Designing a nanobody against a PrcB family protein

The target was a protease complex subunit PrcB family protein from Thermoactinomycetaceae, possibly a single domain of it.

Target sequence: MSSQRQRSFEPKFRIISLKEQKKLPLSVTEWVHERKTVRGVSEYRRNKYSYLMISLGSRPNPGYRLELVKVETGRKETAVFVEEKFPLPGRMYPQVVVYPYLLAEVRGPVQVCLIRPDQSVVPFS

Starting nanobody, numbered sequentially along the chain: QVQLQESGGGLVQAGGSLRLSCAASGGTSSIALMGWFRQAPGKEREFVAASLVFLGSAYYADSVRGRFTISRDNAKNTVYLEMNSLKPEDTAVYYCAAYLRNRGGDDDNDNSEFWGQGTQVTVSS

Folding the sequences together gives this model.
Amino acid sequence: MSSQRQRSFEPKFRIISLKEQKKLPLSVTEWVHERKTVRGVSEYRRNKYSYLMISLGSRPNPGYRLELVKVETGRKETAVFVEEKFPLPGRMYPQVVVYPYLLAEVRGPVQVCLIRPDQSVVPFS
Amino acid sequence: QVQLQESGGGLVQAGGSLRLSCAASGGTSSIALMGWFRQAPGKEREFVAASLVFLGSAYYADSVRGRFTISRDNAKNTVYLEMNSLKPEDTAVYYCAAYLRNRGGDDDNDNSEFWGQGTQVTVSS
């Protein structure tokens, strides 16, 4: 039985959970801390794959959240759809600045799309 | 750079059909997403439909879902909007939009979205 499992095919897009993020190299963790403060899509390239971060940037309270809606994988690219969730009306939130983000391992070209409340789909930026 | 030219607008009776076209020229290989927006007099521009260039996935505003179809001819770099069961509320100037691929990082200084001049659609009762 192998103590280290080698996969023949890795998915083109895989969310890295908070638990797994604790095990990432320090250089990646430092990059995440720096880049999560800036809204946008950031890539940290490795030999065979990249880390991809999708960040809302600074938000004034924890009611702001970034959610993955779906992933569509094709031969030429992967499209990743995200949605910003806003504070619920009438609910109280701690006044603590947050930096909502998603971190993923990606292989090949990725287009990140935002689904807006009016249902429009545009590139995330 | 990218230039968009809409055509196919006109006057049509309620319940009728029209097909809009939007031809893209210039650095079209960088386009990730094309779509349609519309603006009636005195109203905000609103989303109608969008299509991913390579995956072909289509997205629609609720107000047009089931009545409108977006499609694309990759060889001609042209996106179409087939509009059926037209209502007077669909009367607007329809604008084609094209969006360039995400480049990674925070390069916000480059123009990454392009608009056509618009084509008038008038639906009479």
């Amino acid at each position: 039985m192998s103590s280290q499992r080698q996969r023949s095919f890795e998915p083109k897009f895989r969310i890295i959970s908070l638990k797994e993020q604790k095990k990432l190299p320090l250089s990646v963790t430092e990059w995440v801390h720096e880049r999560k403060t800036v809204r946008g899509v950031s890539e940290y390239r490795r030999n065979k794959y990249s880390y991809l971060m999708i960040s809302l940037g600074s938000r004034p309270n924890p009611g702001y959240r970034l959610e993955l809606v779906k992933v569509e994988t094709g031969r030429k690219e992967t499209a990743v759809f995200v949605e910003e969730k806003f504070p619920l009306p009438g609910r109280m939130y701690p006044q603590v600045v947050v930096y909502p983000y998603l971190l993923a391992e990606v292989r090949g070209p990725v287009q990140v799309c935002l689904i807006r409340p009016d249902q429009s789909v545009v590139p995330f930026s | 750079q990218v230039q968009l030219q809409e055509s196919g607008g006109g006057l049509v009776q309620a319940g009728g059909s029209l097909r809009l076209s939007c031809a893209a020229s210039g650095g079209t290989s960088s386009i990730a997403l094309m779509g349609w927006f519309r603006q009636a007099p005195g109203k905000e521009r609103e989303f109608v439909a969008a299509s991913l260039v390579f995956l072909g996935s289509a997205y629609y505003a609720d107000s047009v879902r089931g009545r409108f179809t977006i499609s694309r001819d990759n060889a001609k770099n042209t996106v179409y909007l087939e509009m059926n069961s037209l209502k007077p509320e669909d009367t607007a100037v329809y604008y084609c939009a094209a969006y360039l691929r995400n480049r990674g990082g925070d390069d916000d200084n480059d123009n990454s979205e392009f608009w056509g001049q618009g084509t008038q659609v008038t639906v009479s009762s």

All structures and outcomes below are predictions from a structural model, plausible but never checked by experiment.

Round 1. The substitution L33P, in the binder's CDR1, ranked lower than the starting design, which served as the template (the best design so far). Neither sequence had a reliable position on the target, so no contact could explain the difference. Proline restricts the backbone and removes an amide hydrogen, which may have suited this loop poorly.

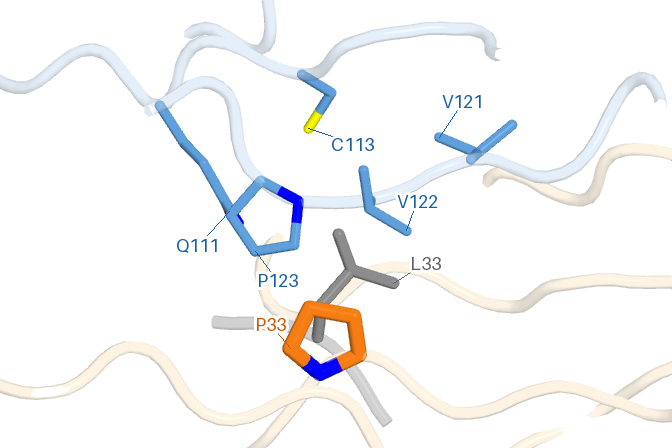
L33P near target Val121, Val122 and Pro123, with the old side chain in gray, the new one in orange and target residues in blue. Throughout, dashed lines are the polar contacts of just the one model drawn; the description keeps to bonds found in a majority of the models.

Round 2. A32M in CDR1, L55Y in CDR2 and N102L in CDR3 together gave a predicted loss. These substitutions added bulk to the loops and removed the polar amide at 102. The binding mode remained uncertain, and the loss could not be assigned to any one of them.

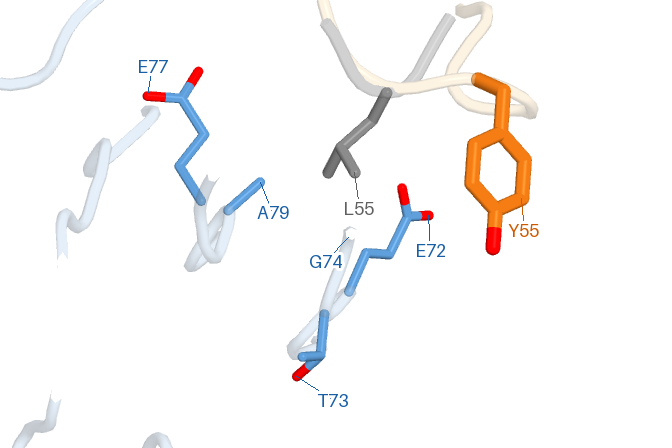
L55Y with target Glu72, Gly74, Glu77 and Ala79.

Round 3. With S57Y in CDR2, the design ranked lower. A small hydroxyl side chain had become a large aromatic one, but without a trustworthy model of either complex the cause stayed unknown. The starting design remained the template.

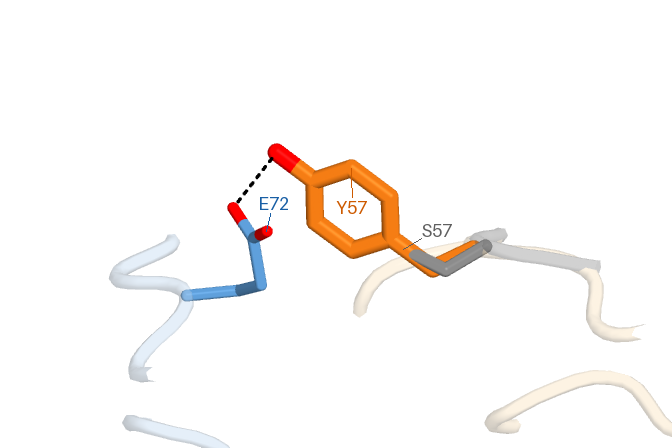
S57Y beside target Glu72.

Round 4. L52N and Y59P in CDR2, combined with N102Y in CDR3, produced a predicted loss. CDR2 gave up aliphatic and aromatic surface while CDR3 acquired a ring. Again the binder found no definite placement, so the effects could not be separated.

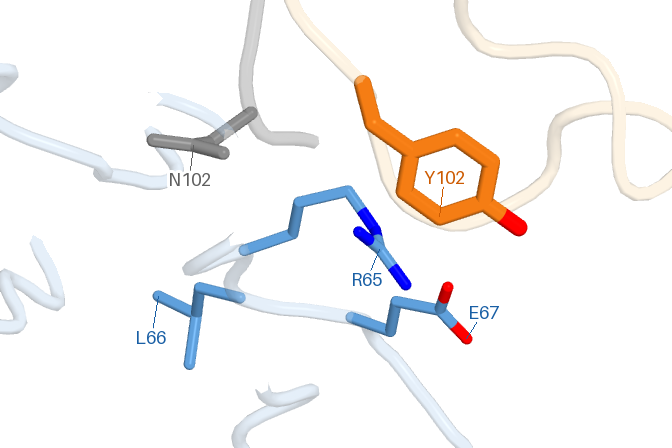
N102Y with target Arg65, Leu66 and Glu67, the old binder laid onto the new pose.

Round 5. G105I in CDR3 ranked higher and became the template. The model now placed the binder with confidence, and Ile105 rested against target Arg35 and Val38. An aliphatic side chain can pack against both valine and the hydrocarbon stem of arginine. That packing may have helped, but so may the removal of a flexible glycine, which would narrow the range of shapes open to the loop.

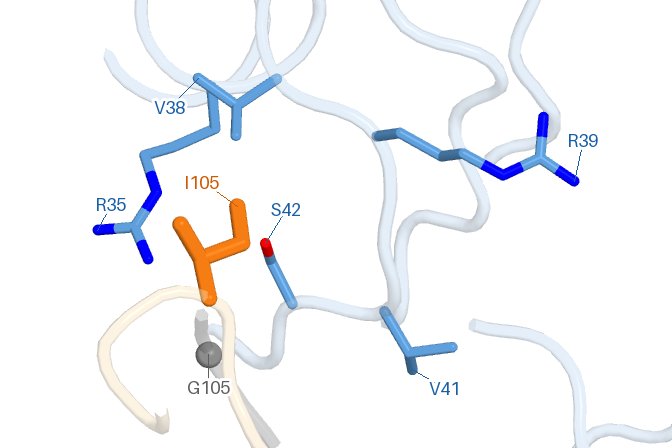
G105I with target Arg35, Val38 and Val41.

Round 6. Y99V in CDR3 brought a large predicted loss. In the template, Tyr99 lay against target Val122 and Pro123, and with valine in its place the binder no longer had a well-defined position. Aromatic rings pack well against proline, and the short valine probably could not cover the same surface.

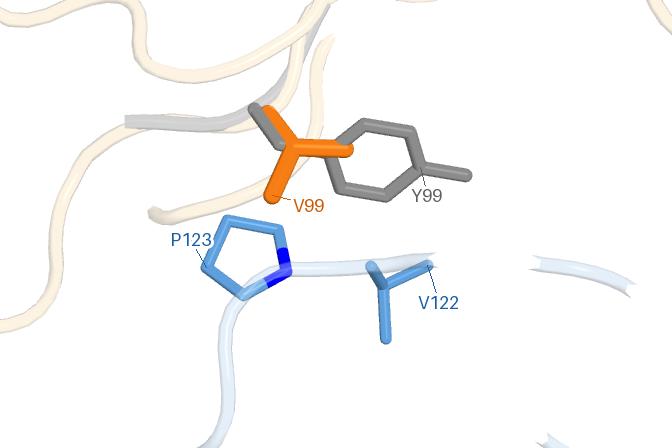
Y99V near target Val122 and Pro123, the variant laid onto the earlier design's pose.

Round 7. F54Y in CDR2 left the ranking essentially unchanged. Both rings packed against target Glu77, so the added hydroxyl seemed to matter little. Elsewhere, binder Arg101 formed a salt bridge with the same glutamate, yet the design as a whole gained nothing clear. The template kept Phe54.

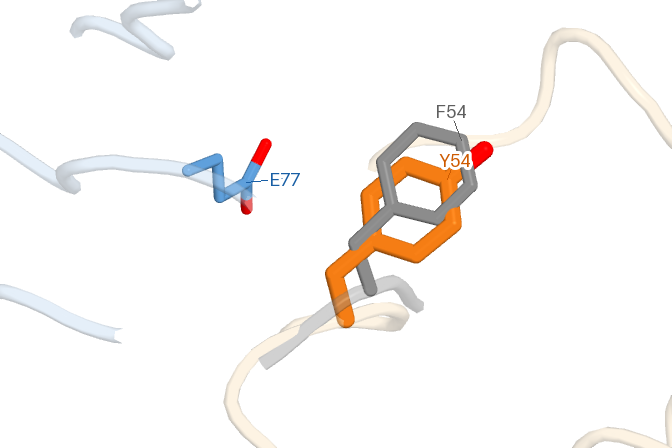
F54Y beside target Glu77.

Round 8. The design carrying N102I in CDR3 ranked far lower. Asn102 had hydrogen-bonded to target Gln111 and to the backbone of target Val112 and Phe124, while also packing on Val112. With isoleucine, the model could not place the binder reliably. An amide can both donate and accept hydrogen bonds, whereas isoleucine's side chain does neither, so this template probably depended on a polar group here.

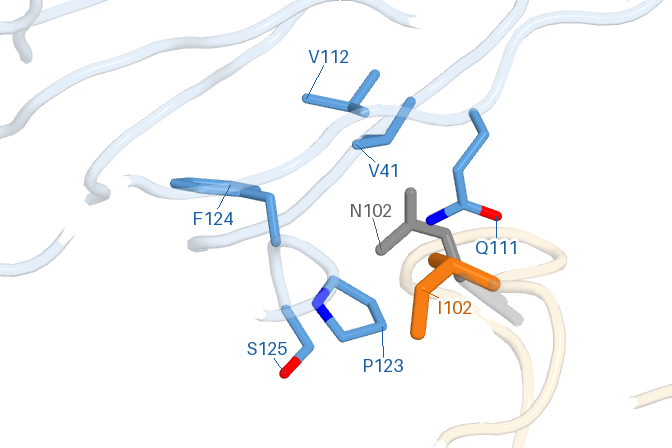
N102I with target Gln111, Val112 and Phe124.

Round 9. Y99L in CDR3 was a large predicted loss. The tyrosine's packing on target Val122 and Pro123 gave way to an uncertain binding mode. Leucine is longer than valine and strongly hydrophobic, so the two results together suggested that nonpolar character was not enough. The site appeared to need tyrosine's reach, its flat ring or its hydroxyl.

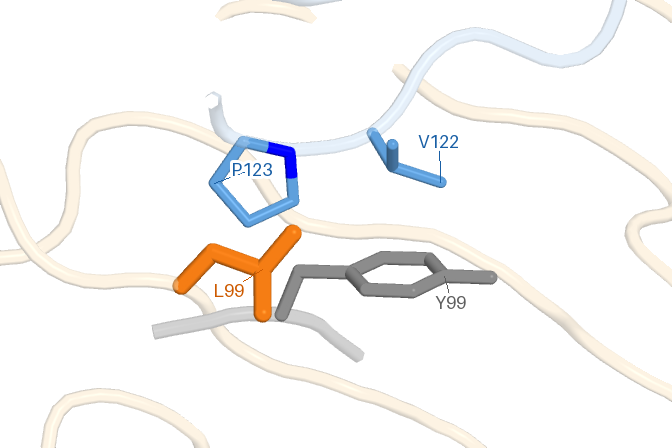
Y99L with target Val122 and Pro123.

Round 10. Y99F, R103S and I105D, all in CDR3, ranked far lower as a set, and the complex became ill-defined. Arg103 had made no lasting contact with the target. Phenylalanine kept the ring that had met target Val122 and Pro123 but dropped the hydroxyl, while aspartate put a charge where Ile105 had packed on target Arg35 and Val38. Any of these could have contributed, so the round did not show whether phenylalanine alone could stand in for Tyr99.

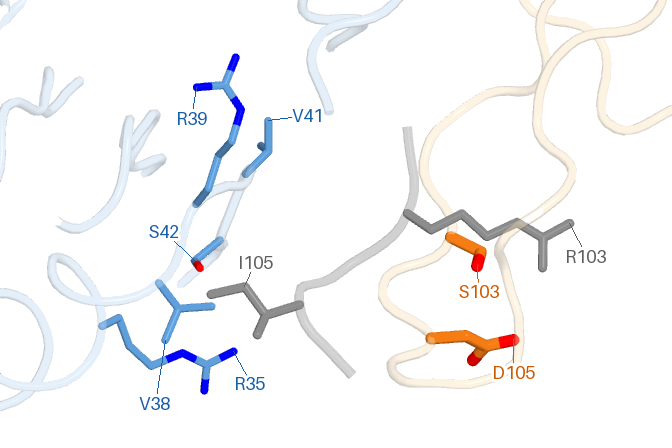
I105D and R103S near target Arg35, Val38 and Val41, the variant laid onto the earlier design's pose.

Round 11. A substitution in CDR2, L52T, caused a large predicted loss. Leu52 had only grazed target Ala79, Phe81 and Cys113, yet the threonine variant had no dependable placement. Such light contact hardly explained the size of the effect. Leucine may have shielded this nonpolar patch or supported the shape of CDR2 in a way that the shorter, more polar threonine could not.

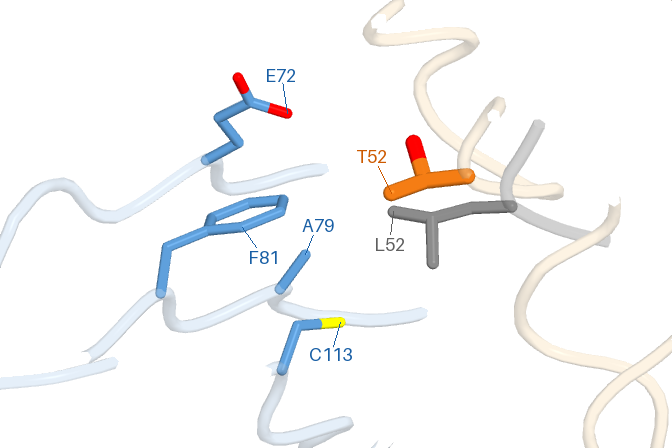
L52T with target Ala79, Phe81 and Cys113.

Round 12. Y59D in CDR2 ranked far below the template. Tyr59 had hydrogen-bonded to target Glu72 and packed against Glu72, Phe81 and Val121, and no convincing arrangement survived its replacement. Aspartate lacks the ring and would bring negative charge toward a glutamate. The likely lesson was that tyrosine served the polar and nonpolar parts of this site at once.

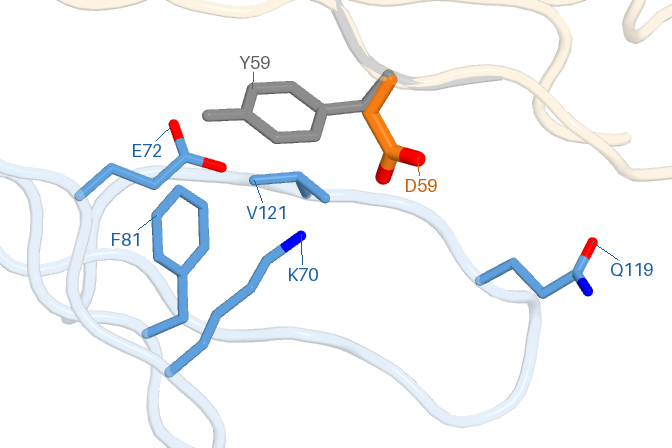
Y59D near target Glu72, Phe81 and Val121, the variant laid onto the earlier design's pose.

Round 13. L52G, F54N and S57T, all in CDR2, gave a large predicted loss and left the binder's position unresolved. In the template, Leu52 had brushed target Ala79, Phe81 and Cys113, Phe54 had packed on target Glu77, and Ser57 had hydrogen-bonded to target Glu72. Threonine retained a hydroxyl, but the other substitutions stripped away much of the loop's nonpolar surface. That was a plausible cause, although no substitution was isolated.

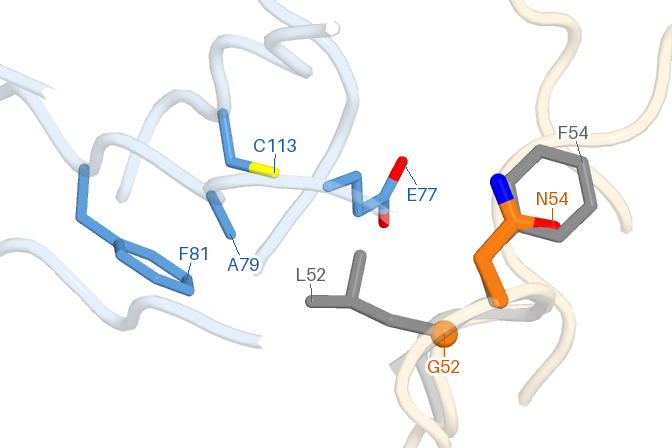
L52G and F54N near target Glu77, Ala79, Phe81 and Cys113, the variant laid onto the earlier design's pose.

Round 14. When L52F in CDR2 was combined with R101S and G104K in CDR3, the design ranked far lower and could not be placed with confidence. The original residues had made only glancing contacts: Leu52 with target Ala79, Phe81 and Cys113, Arg101 with target Glu77 and Gln111, and Gly104 with target Val41. These offered little explanation. Phenylalanine may have been too bulky, or the loss of a positive charge near Glu77 may have mattered.

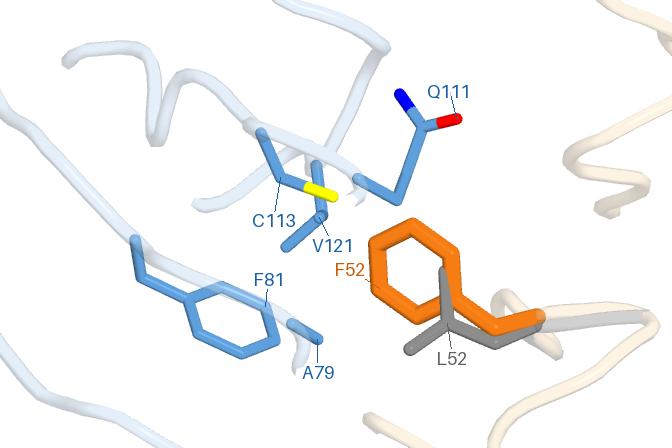
L52F near target Ala79, Phe81 and Cys113, the variant laid onto the earlier design's pose.

Round 15. Y59A in CDR2, with N102A and R103K in CDR3, led to a large predicted loss and an uncertain complex. Alanine could reproduce neither Tyr59's contacts with target Glu72, Phe81 and Val121 nor Asn102's hydrogen bonds to target Gln111 and the nearby backbone. Both positions had already proved sensitive on their own. They were therefore likelier causes than the conservative change at 103, which had no persistent target partner.

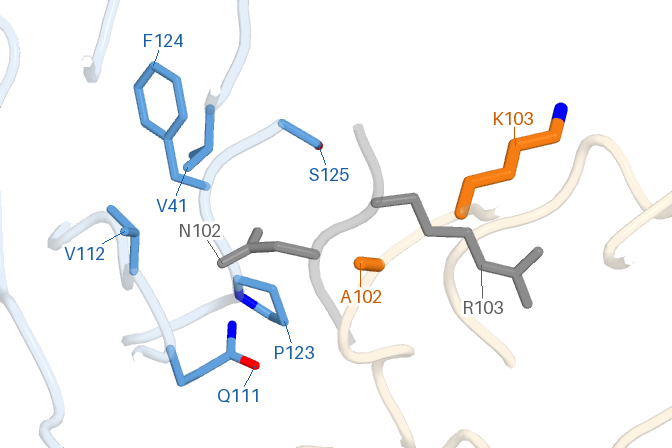
N102A and R103K near target Gln111, Val112 and Phe124, the variant laid onto the earlier design's pose.

Round 16. L33I in CDR1 ranked far higher and was carried forward as the template. Leu33 had packed only on target Val121, whereas Ile33 also reached Val122 and Pro123, the surface used by binder Tyr99. The salt bridge between binder Arg101 and target Glu77 appeared as well. Leucine and isoleucine are isomers, so the gain probably came from shape, with the branch nearer the backbone fitting this nonpolar stretch more closely. The salt bridge was a less likely explanation, since it had appeared in round 7 without benefit.

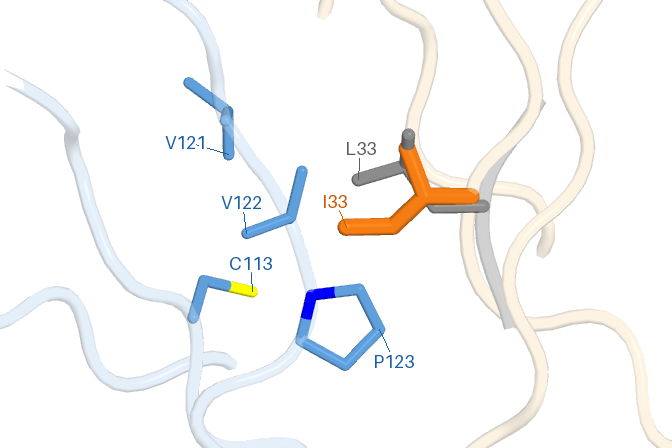
L33I with target Val121, Val122 and Pro123.

Round 17. F54M in CDR2, with G104K and I105N in CDR3, yielded a predicted gain, and all three entered the template. Phe54 had packed on target Glu77, and the flexible Met54 lay against both Lys76 and Glu77. CDR3, in contrast, gave up contacts. Gly104 had skimmed target Val41, and Ile105 had by then been packing on target Val38 and Gly40 and sharing a backbone hydrogen bond with Val41. Neither Lys104 nor Asn105 engaged the target consistently. Binder Ala32 also lost its packing on target Gln111, and binder Asn102 its hydrogen bond to the backbone of target Val112. Methionine's wider contact may have helped, as may polar side chains on an exposed loop, but the contacts did not settle the credit. Ile105's packing was evidently dispensable in this design.

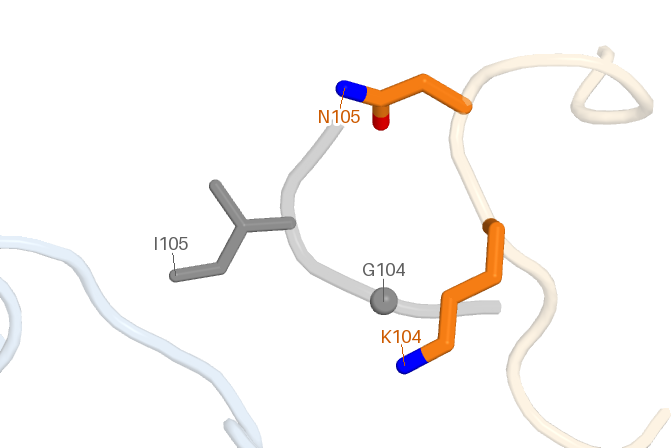
I105N and G104K, the old binder laid onto the new pose, with no target residue close enough to be drawn.

Round 18. With Y59K in CDR2, the design ranked far lower, and the template was retained. Tyr59 had packed on target Lys70, Phe81 and Val121 and hydrogen-bonded to Glu72. Lys59 still touched Phe81 and Val121 and formed a salt bridge with Glu72, but it sat close to the like charge of Lys70, and the binder shifted on the target. Repulsion and the missing ring probably outweighed the salt bridge. Taken with round 12, this suggested that a site flanked by opposite charges suited a neutral aromatic residue better than a charge of either sign.

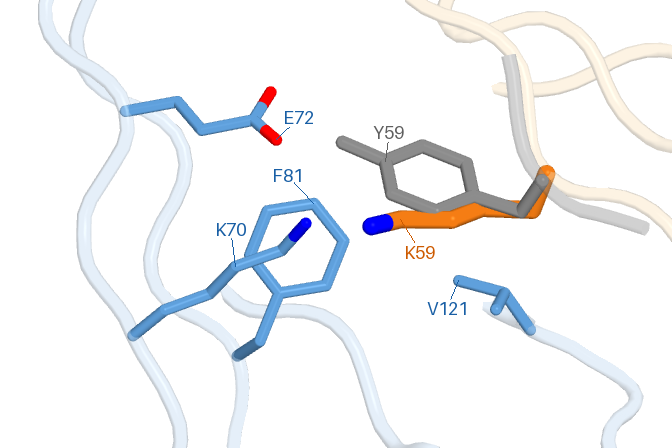
Y59K with target Lys70, Glu72, Phe81 and Val121.

The best design overall came from round 17. It differed from the start by L33I, F54M, G104K and G105N, ranked far higher, and had a confidently predicted interface.

Final nanobody: QVQLQESGGGLVQAGGSLRLSCAASGGTSSIAIMGWFRQAPGKEREFVAASLVMLGSAYYADSVRGRFTISRDNAKNTVYLEMNSLKPEDTAVYYCAAYLRNRKNDDDNDNSEFWGQGTQVTVSS

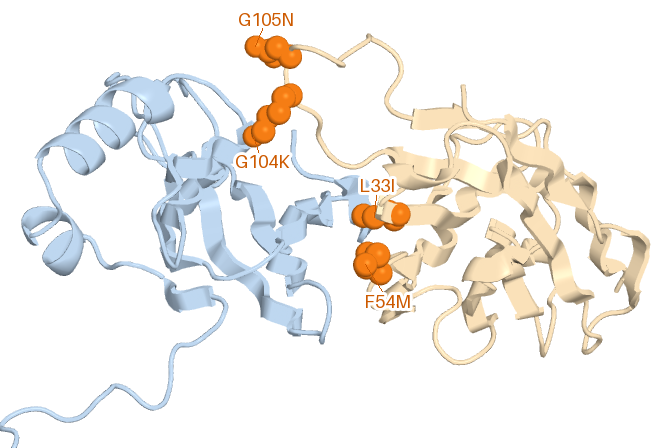
The whole final complex, with the target in pale blue, the binder in pale orange and the side chains that differ from the start as orange spheres.

The predictions favored a binder that covered the target's nonpolar strand surface with closely fitting side chains. On target Val121, Val122 and Pro123, they favored a branched isoleucine at binder position 33, with tyrosine at 99 sharing Val122 and Pro123. Against target Phe81 and Cys113, leucine at 52 was preferred to every alternative tried, although only threonine was tested alone. Position 59 called for tyrosine, whose ring met target Lys70, Phe81 and Val121 while the residue also hydrogen-bonded to Glu72.

Around this core, binder Ser57 hydrogen-bonded to target Glu72, binder Leu55 packed on target Glu72, Glu77 and Ala79, and binder Arg101 paired with target Glu77. Position 54, beside target Lys76 and Glu77, accepted methionine or an aromatic ring. The framework contributed too, although it was never varied: binder Phe37 and Phe47 rested on target Ser120, and binder Phe47 and Asp62 met target Gln119, the aspartate through hydrogen bonds. Positions 104 and 105 could be polar and needed no lasting contact.

The predictions argued against valine or leucine at 99, a charge at 59, a small polar residue at 52 and proline at 33. They also disfavored a hydrophobic replacement for Asn102, although that residue was not among the main contacts of the final model.